# Nanobody variants against a DUF6966 protein

An aspartate projects from a helix of our target, a DUF6966 domain-containing protein from Pseudomonadota, and all three binding loops (CDRs) of a nanobody meet around it.

Target sequence: MTELQQIQALLSRMADLLELAAQTDWASALERHREDLAATPELTKARILAMYGGMGSLNDLVLYKDHQPLPRENNEFDELRVRLYELCRAS

Starting nanobody: QLQLVESGGGLVQAGGSMRLSCAASGFSNIKLMGWHRQAPGKQRELVAKILFDRPTYDDSVKGRFTISRDNTKNTVYLQMNSLKVEDTAVYYCAALAYSGGKTPYYWGQGTQVTVSS

Co-folded model of the target and the binder:
Amino acid sequence: MTELQQIQALLSRMADLLELAAQTDWASALERHREDLAATPELTKARILAMYGGMGSLNDLVLYKDHQPLPRENNEFDELRVRLYELCRAS
Amino acid sequence: QLQLVESGGGLVQAGGSMRLSCAASGFSNIKLMGWHRQAPGKQRELVAKILFDRPTYDDSVKGRFTISRDNTKNTVYLQMNSLKVEDTAVYYCAALAYSGGKTPYYWGQGTQVTVSS
Repeated sequence: MTELQQIQALLSRMADLLELAAQTDWASALERHREDLAATPELTKARILAMYGGMGSLNDLVLYKDHQPLPRENNEFDELRVRLYELCRAS
Repeated sequence: QLQLVESGGGLVQAGGSMRLSCAASGFSNIKLMGWHRQAPGKQRELVAKILFDRPTYDDSVKGRFTISRDNTKNTVYLQMNSLKVEDTAVYYCAALAYSGGKTPYYWGQGTQVTVSS
């Protein structure tokens, strides 16, 4: 898998988890980046990295359903979040 | 060998304080350290974590617990204040490292925290 294909796969899986947790605005944002990545890869990676900063950022999210945290999904989301950051930063 | 070793657990009265420590050895490139807990008959749940430089807390512990990390020692701490009986659980240290494009989660053996009324 190419680097861009790996980033797209991470964005897709993260968006699925966000939808499960009713975080539809975040899911839509990640899906838009997935769609833009091939055409404007450097700009899109920069926009992805910008999501990790500050209060209320991607880095602050915890996944809930029906007011209960989703432990396994949160652990997976942590793994995906770290991989996405490292792939975007390394380029 | 990769190890997470928890310490600092024990018995404390409600309203009291306790500090947990977890030392990571054999790891490189740790991106997340944190604490989860499991009460009898419940799933293991997040208590607090530091991902990169950002702490995140479960709502049930906000304002009472503080997580901190000493990057020079690869050690994470959990300061627990205003303890309640419902905080009784086995507390597990967790770490997530990045190596070769992989980010496996690692767990300690756990330390018992018991809060008595």

Every structure and binding outcome here is computed, and none has been measured. Numbering runs sequentially along each chain and follows no antibody scheme.

That aspartate is the target's Asp78. It forms a salt bridge with binder Lys49 and touches binder Leu32, Leu96 and Tyr105. Nearby on the target, hydrophobic Val82 sits among charged Glu79, Arg81, Arg83 and Glu86. We compare each mutant with the parent sequence, meaning the best design so far.

## L96K/Y98N

Problem: What would you expect L96K/Y98N to do to binding?

Solution: Weaken it greatly, by prediction. In the parent's CDR3, Leu96 lies against target Asp78, Glu79 and Val82, while Tyr98 covers target Val82, Arg83 and Glu86. The mutant has no reliable pose, perhaps because two polar replacements cover the valine poorly.

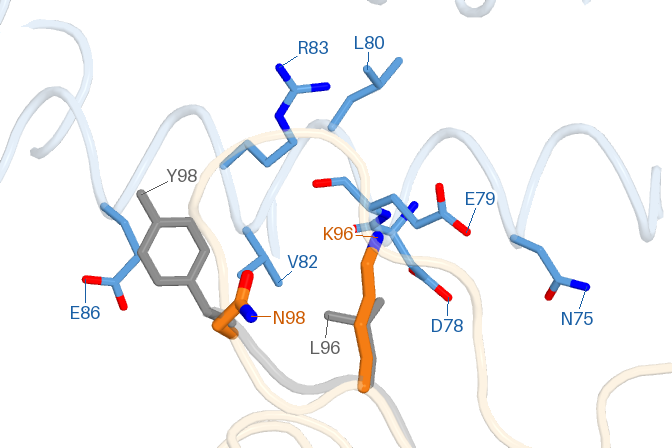
L96K/Y98N is overlaid on the parent's pose, with old side chains gray, new ones orange and target residues, including Asp78, Val82 and Glu86, blue. These views use one predicted model apiece and draw its polar contacts as dashes; the text goes by what most predictions agree on, which may be fewer bonds.

## G101Q/Y105S

Problem: Is G101Q/Y105S likely to harm binding?

Solution: Yes, severe harm is predicted. In CDR3, Gly101 hydrogen-bonds through its backbone to target Arg83, and Tyr105 rests on target Asn75, Asp78 and Glu79, hydrogen-bonding to the aspartate. The mutant cannot be placed confidently. Serine lacks the ring's reach and glutamine may strain the loop, so either could be responsible.

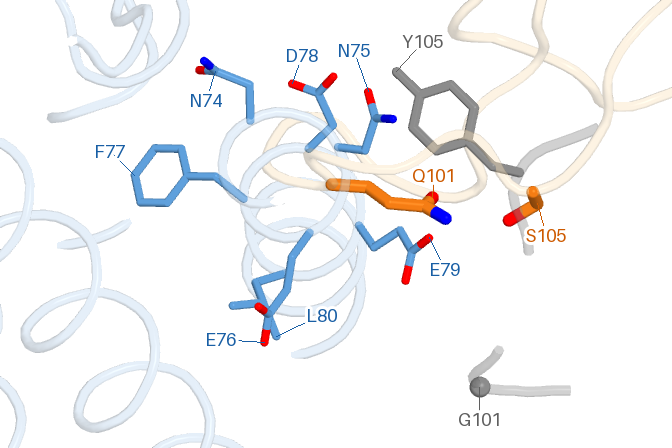
G101Q/Y105S is overlaid on the parent's pose near target Asn75, Asp78 and Glu79.

## L96H

Problem: How should L96H rank against the parent sequence?

Solution: Far below it in predicted binding. Replacing only the leucine that touches target Asp78, Glu79 and Val82 leaves no convincing complex. Despite its acidic neighbors, this position appears to prefer an aliphatic side chain to a polar one.

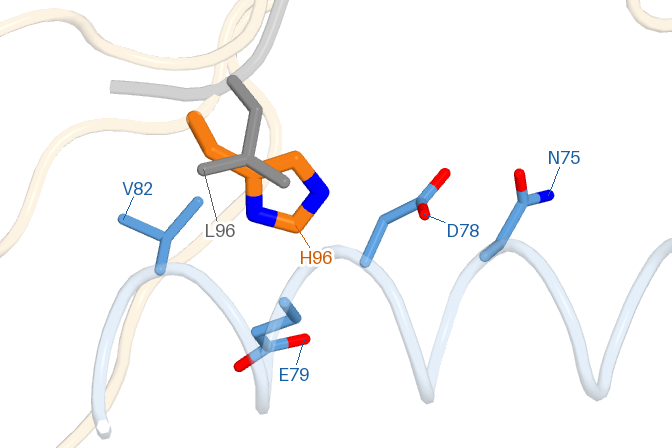
L96H is shown with target Asn75, Asp78, Glu79 and Val82.

## L32Y/D58Y

Problem: Would L32Y/D58Y hurt the binder's grip?

Solution: Yes, it is expected to weaken binding. Leu32 in CDR1 sits against target Asp78, whereas Asp58 in CDR2 only grazes target Tyr64 and Pro69. The mutant's pose is uncertain. Tyrosine may be too bulky at position 32, though the two effects cannot be separated.

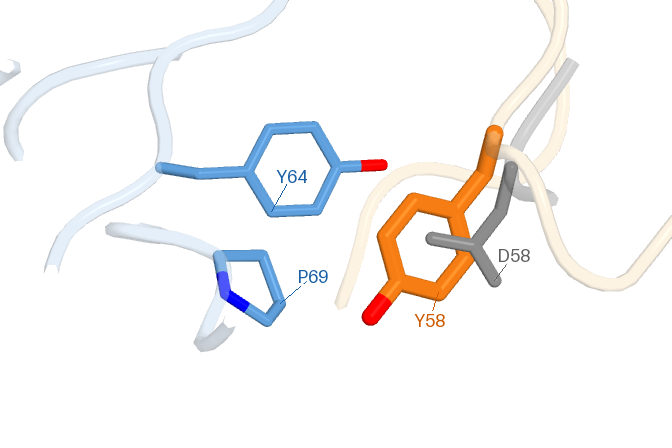
D58Y is shown with target Tyr64 and Pro69.

## L32K

Problem: Is L32K a gain or a loss for binding, in your view?

Solution: A large predicted loss, with no dependable pose. Lysine might seem a natural partner for target Asp78, which the leucine touches. But binder Lys49 already pairs with that acid and target Arg81 is close, so another positive charge may be hard to bury.

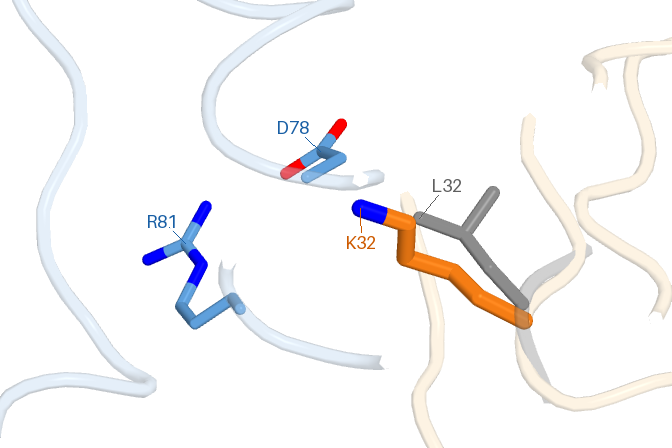
L32K is overlaid on the parent's pose beside target Asp78 and Arg81.

## L32I/K49R

Problem: Would L32I/K49R count as affinity-maturing?

Solution: Yes, predicted affinity rises, and this mutant becomes the parent sequence. Binder Ile32 keeps the contact with target Asp78 and adds Val82. In CDR2, Arg49 preserves the salt bridge and adds hydrogen bonds to the target backbone at Asn59 and Leu61, as its broad guanidinium group can serve several partners. Either mutation may supply the gain.

Elsewhere, the framework gains contacts with target Tyr64 and Pro69, while binder Phe52 leaves target Val82 and binder Tyr105 leaves target Glu79.

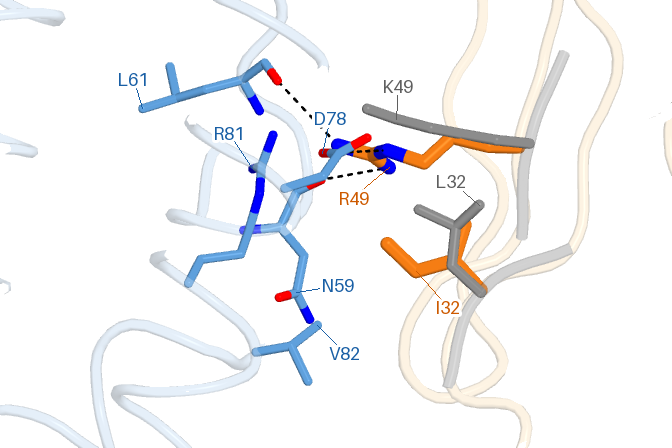
L32I/K49R is shown with target Asn59, Leu61, Asp78, Arg81 and Val82.

## F52E/T56V

Problem: What, if anything, should F52E/T56V do to binding strength?

Solution: The prediction is a steep fall. In CDR2, Phe52 nestles against target Tyr52 and Tyr85, while Thr56 merely brushes target Asn59, Asp60 and Val62. No trustworthy pose emerges. Putting a charge into that aromatic cluster is the likelier cause, although it is not tested alone.

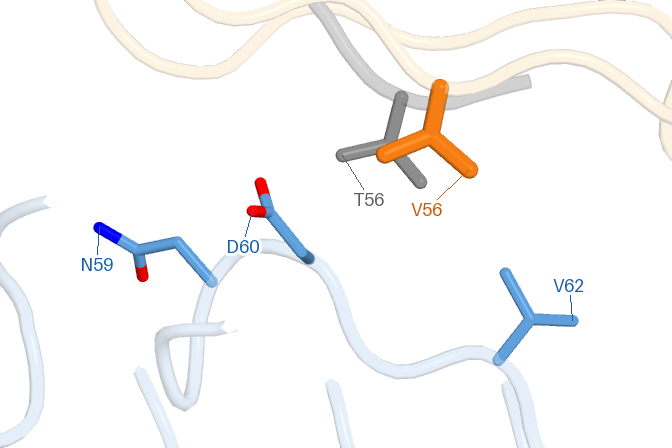
T56V is shown with target Asn59, Asp60 and Val62.

## D58F/G101D

Problem: Is D58F/G101D likely to be harmful?

Solution: Yes, modelled binding is weaker. Binder Phe58 trades a hydrogen bond to target Tyr64 for packing against Tyr64 and Pro69. Binder Asp101 loses glycine's backbone bond to target Arg83 and hardly reaches that residue, despite their opposite charges. Binder Thr103 also loses packing on target Glu79 and Val82. The added ring apparently cannot offset these losses.

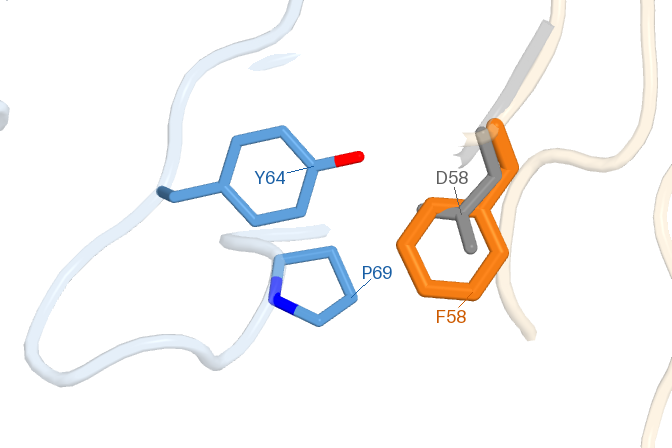
D58F is shown with target Tyr64 and Pro69.

## R54S

Problem: Where should R54S rank relative to the parent sequence?

Solution: Above it in predicted binding, so R54S is carried forward. Arg54 in CDR2 touches target Gly54 and hydrogen-bonds to its backbone, whereas serine makes no lasting contact. Framework Asp59 gains packing against target Tyr64, but the contacts do not clearly explain the improvement.

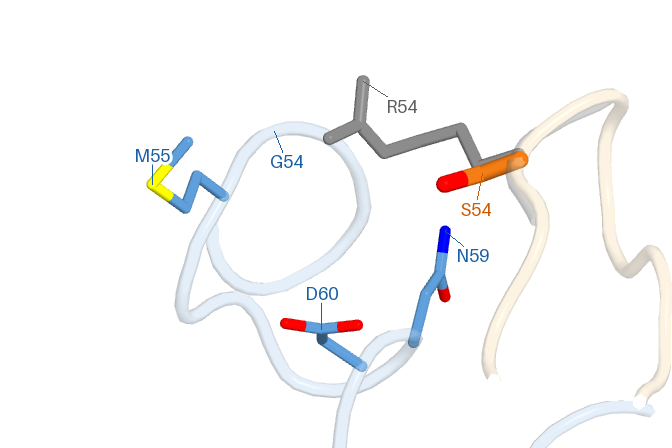
R54S is shown with target Gly54, Met55, Asn59 and Asp60.

## Y98H

Problem: Would Y98H loosen the binder's hold?

Solution: Yes, computed binding weakens. The tyrosine lies across target Val82 and Glu86, while histidine offers only a hydrogen bond to Glu86. Binder Gly101 also loses its bond to target Arg83. Broad packing seems worth more here than the new polar contact.

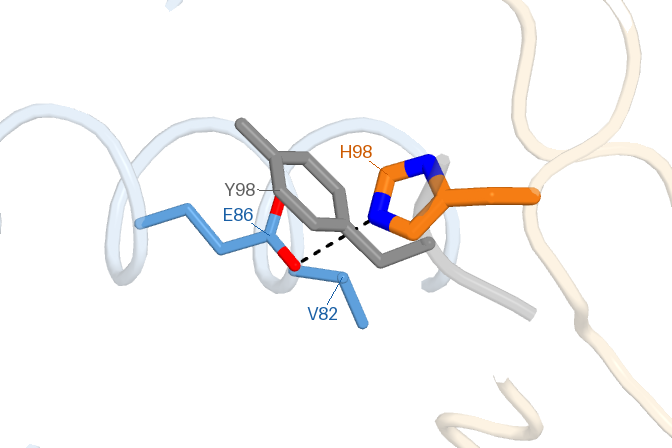
Y98H is shown with target Val82 and Glu86.

## D58K/Y105A

Problem: Would you call D58K/Y105A a gain or a loss?

Solution: A heavy loss in predicted binding. Binder Asp58 hydrogen-bonds to target Tyr64, and binder Tyr105 engages target Asn75 and Asp78. The mutant finds no clear pose. Reversing the charge and removing the ring probably disturb both patches.

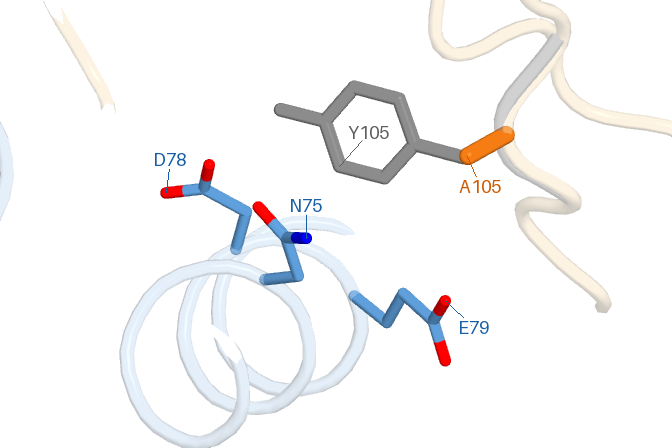
Y105A is overlaid on the parent's pose near target Asn75, Asp78 and Glu79.

## K31N/T103Y

Problem: Does K31N/T103Y mature affinity?

Solution: No, it sharply erodes predicted affinity, leaving the pose unresolved. Lys31 in CDR1 touches target Val82 and forms a salt bridge with Glu86. Thr103 in CDR3 fits against target Glu79 and Val82, bonding to the glutamate's backbone. Asparagine cannot supply the charge, and tyrosine may crowd the helix.

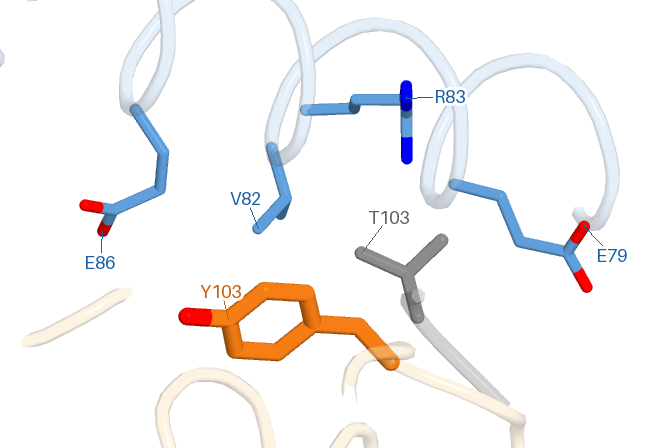
T103Y is overlaid on the parent's pose near target Glu79, Val82, Arg83 and Glu86.

## Y98N

Problem: What do you expect from Y98N alone?

Solution: Weaker binding is predicted. Asparagine gives up the ring's packing on target Val82 and only skims Glu86, while binder Thr103 loses packing too. As with histidine, a smaller polar side chain seems to leave this part of the helix poorly covered.

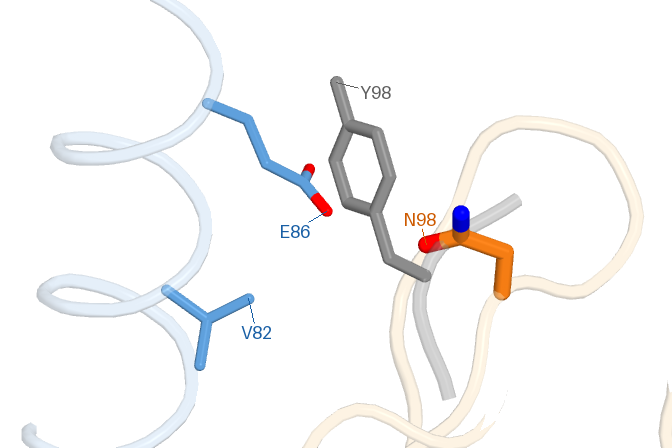
Y98N is shown with target Val82 and Glu86.

## K31I/R49K

Problem: Is K31I/R49K likely to damage binding?

Solution: Yes, predicted binding declines, and the nanobody sits differently. Binder Ile31 meets target Ala9 instead of Val82 and Glu86. Binder Lys49 pairs with target Glu79 instead of Asp78 and lacks arginine's bonds to the target backbone. One or both parent residues probably help position the nanobody.

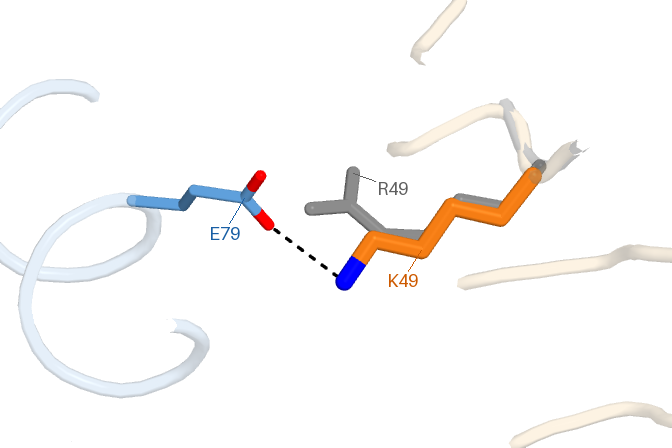
R49K is shown with target Glu79, with the parent overlaid on the mutant's pose.

## L51H

Problem: How would you rank L51H against the parent sequence?

Solution: Far below it in computed binding. Leu51 in CDR2 lies against target Asn59 and Arg81, and histidine yields no credible pose. A rigid polar ring may fit poorly where leucine can lean on the nonpolar parts of those residues.

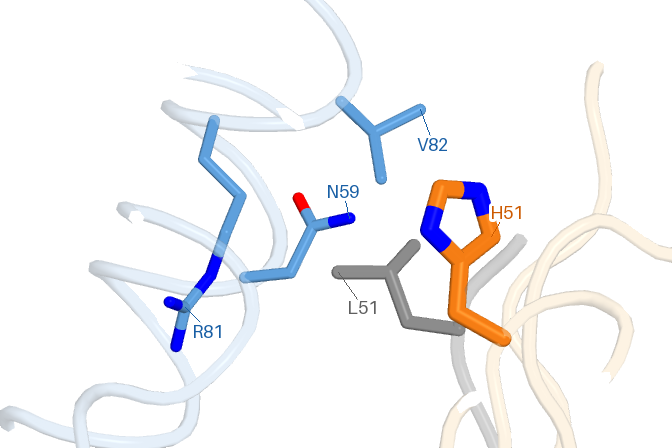
L51H is overlaid on the parent's pose near target Asn59, Arg81 and Val82.

## I32K

Problem: Would I32K hurt the grip on the target?

Solution: Yes, the predicted grip is much weaker. The isoleucine touches target Asp78 and Val82, and with lysine the complex cannot be modelled confidently. This echoes L32K, suggesting that the position needs hydrophobic packing more than charge pairing.

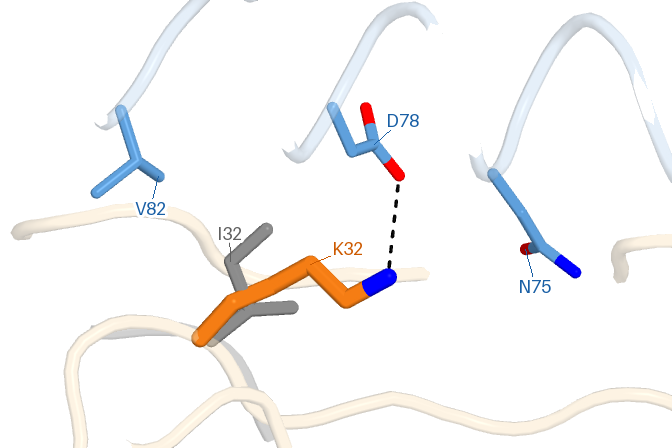
I32K is shown with target Asn75, Asp78 and Val82.

## A97V/Y105W

Problem: In your view, is A97V/Y105W a gain or a loss?

Solution: A large predicted gain, and both mutations are kept. Binder Trp105 retains packing on target Asn75 and Asp78, extends it to Glu79, and hydrogen-bonds to Glu79 in place of Asp78. Binder Arg49 gains packing against target Asp78, as does binder Tyr98 against target Arg83.

The larger indole plausibly covers the helix better. Neither alanine nor valine at binder position 97 makes steady target contact, but valine could shape CDR3, so tryptophan cannot take sole credit.

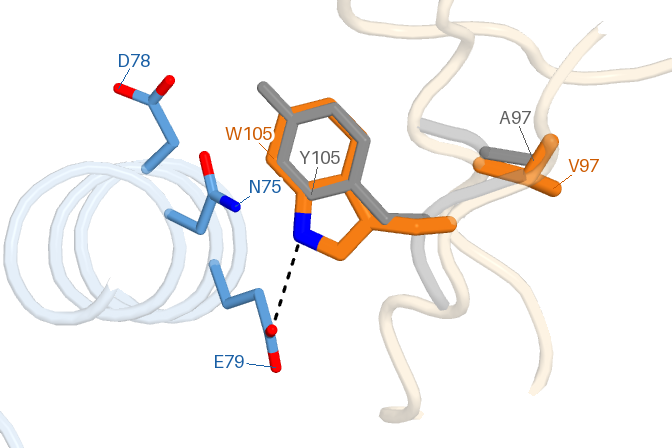
A97V/Y105W is shown with target Asn75, Asp78 and Glu79.

## L32I/K49R/R54S/A97V/Y105W

The best design overall combines these mutations. It ranks far above the start in predicted binding, and its interface is modelled with confidence.

Final sequence: QLQLVESGGGLVQAGGSMRLSCAASGFSNIKIMGWHRQAPGKQRELVARILFDSPTYDDSVKGRFTISRDNTKNTVYLQMNSLKVEDTAVYYCAALVYSGGKTPWYWGQGTQVTVSS

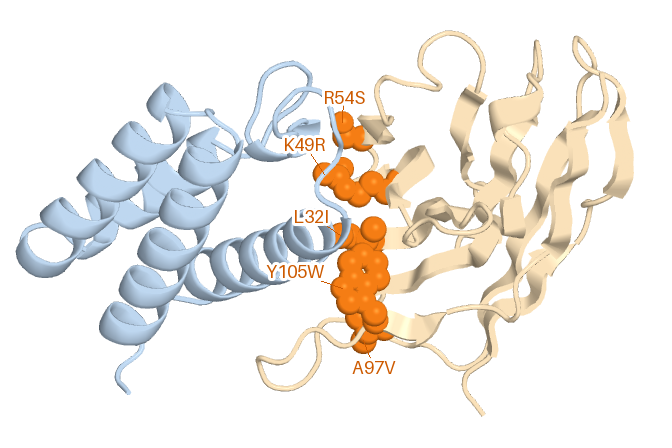
The final complex shows the target in pale blue and the binder in pale orange, with the side chains changed from the start as orange spheres.

What does this target want from a binder? The predictions favor hydrophobic cover along its helix around Asp78 and Val82: aliphatic side chains at binder positions 32 and 96, tyrosine at 98, and a large aromatic at 105, best seen as tryptophan alongside Val97. Beside these, they favor binder Leu51 against target Asn59 and Arg81, and probably binder Phe52 against target Tyr52 and Tyr85.

The favored polar contacts join binder Arg49 to target Asp78 and the nearby backbone, binder Lys31 to target Glu86, and binder Asp58 to target Tyr64. The evidence for these, and for keeping the binder's small Gly101 and Thr103, comes from paired mutations. At binder position 54, serine is preferred to arginine.

In the binder, the predictions argue against lysine at 32, histidine at 51 or 96, and smaller polar replacements for the interface's aromatic residues. Even on this acid-rich surface, a nearby opposite charge is a poor reason to give up packing.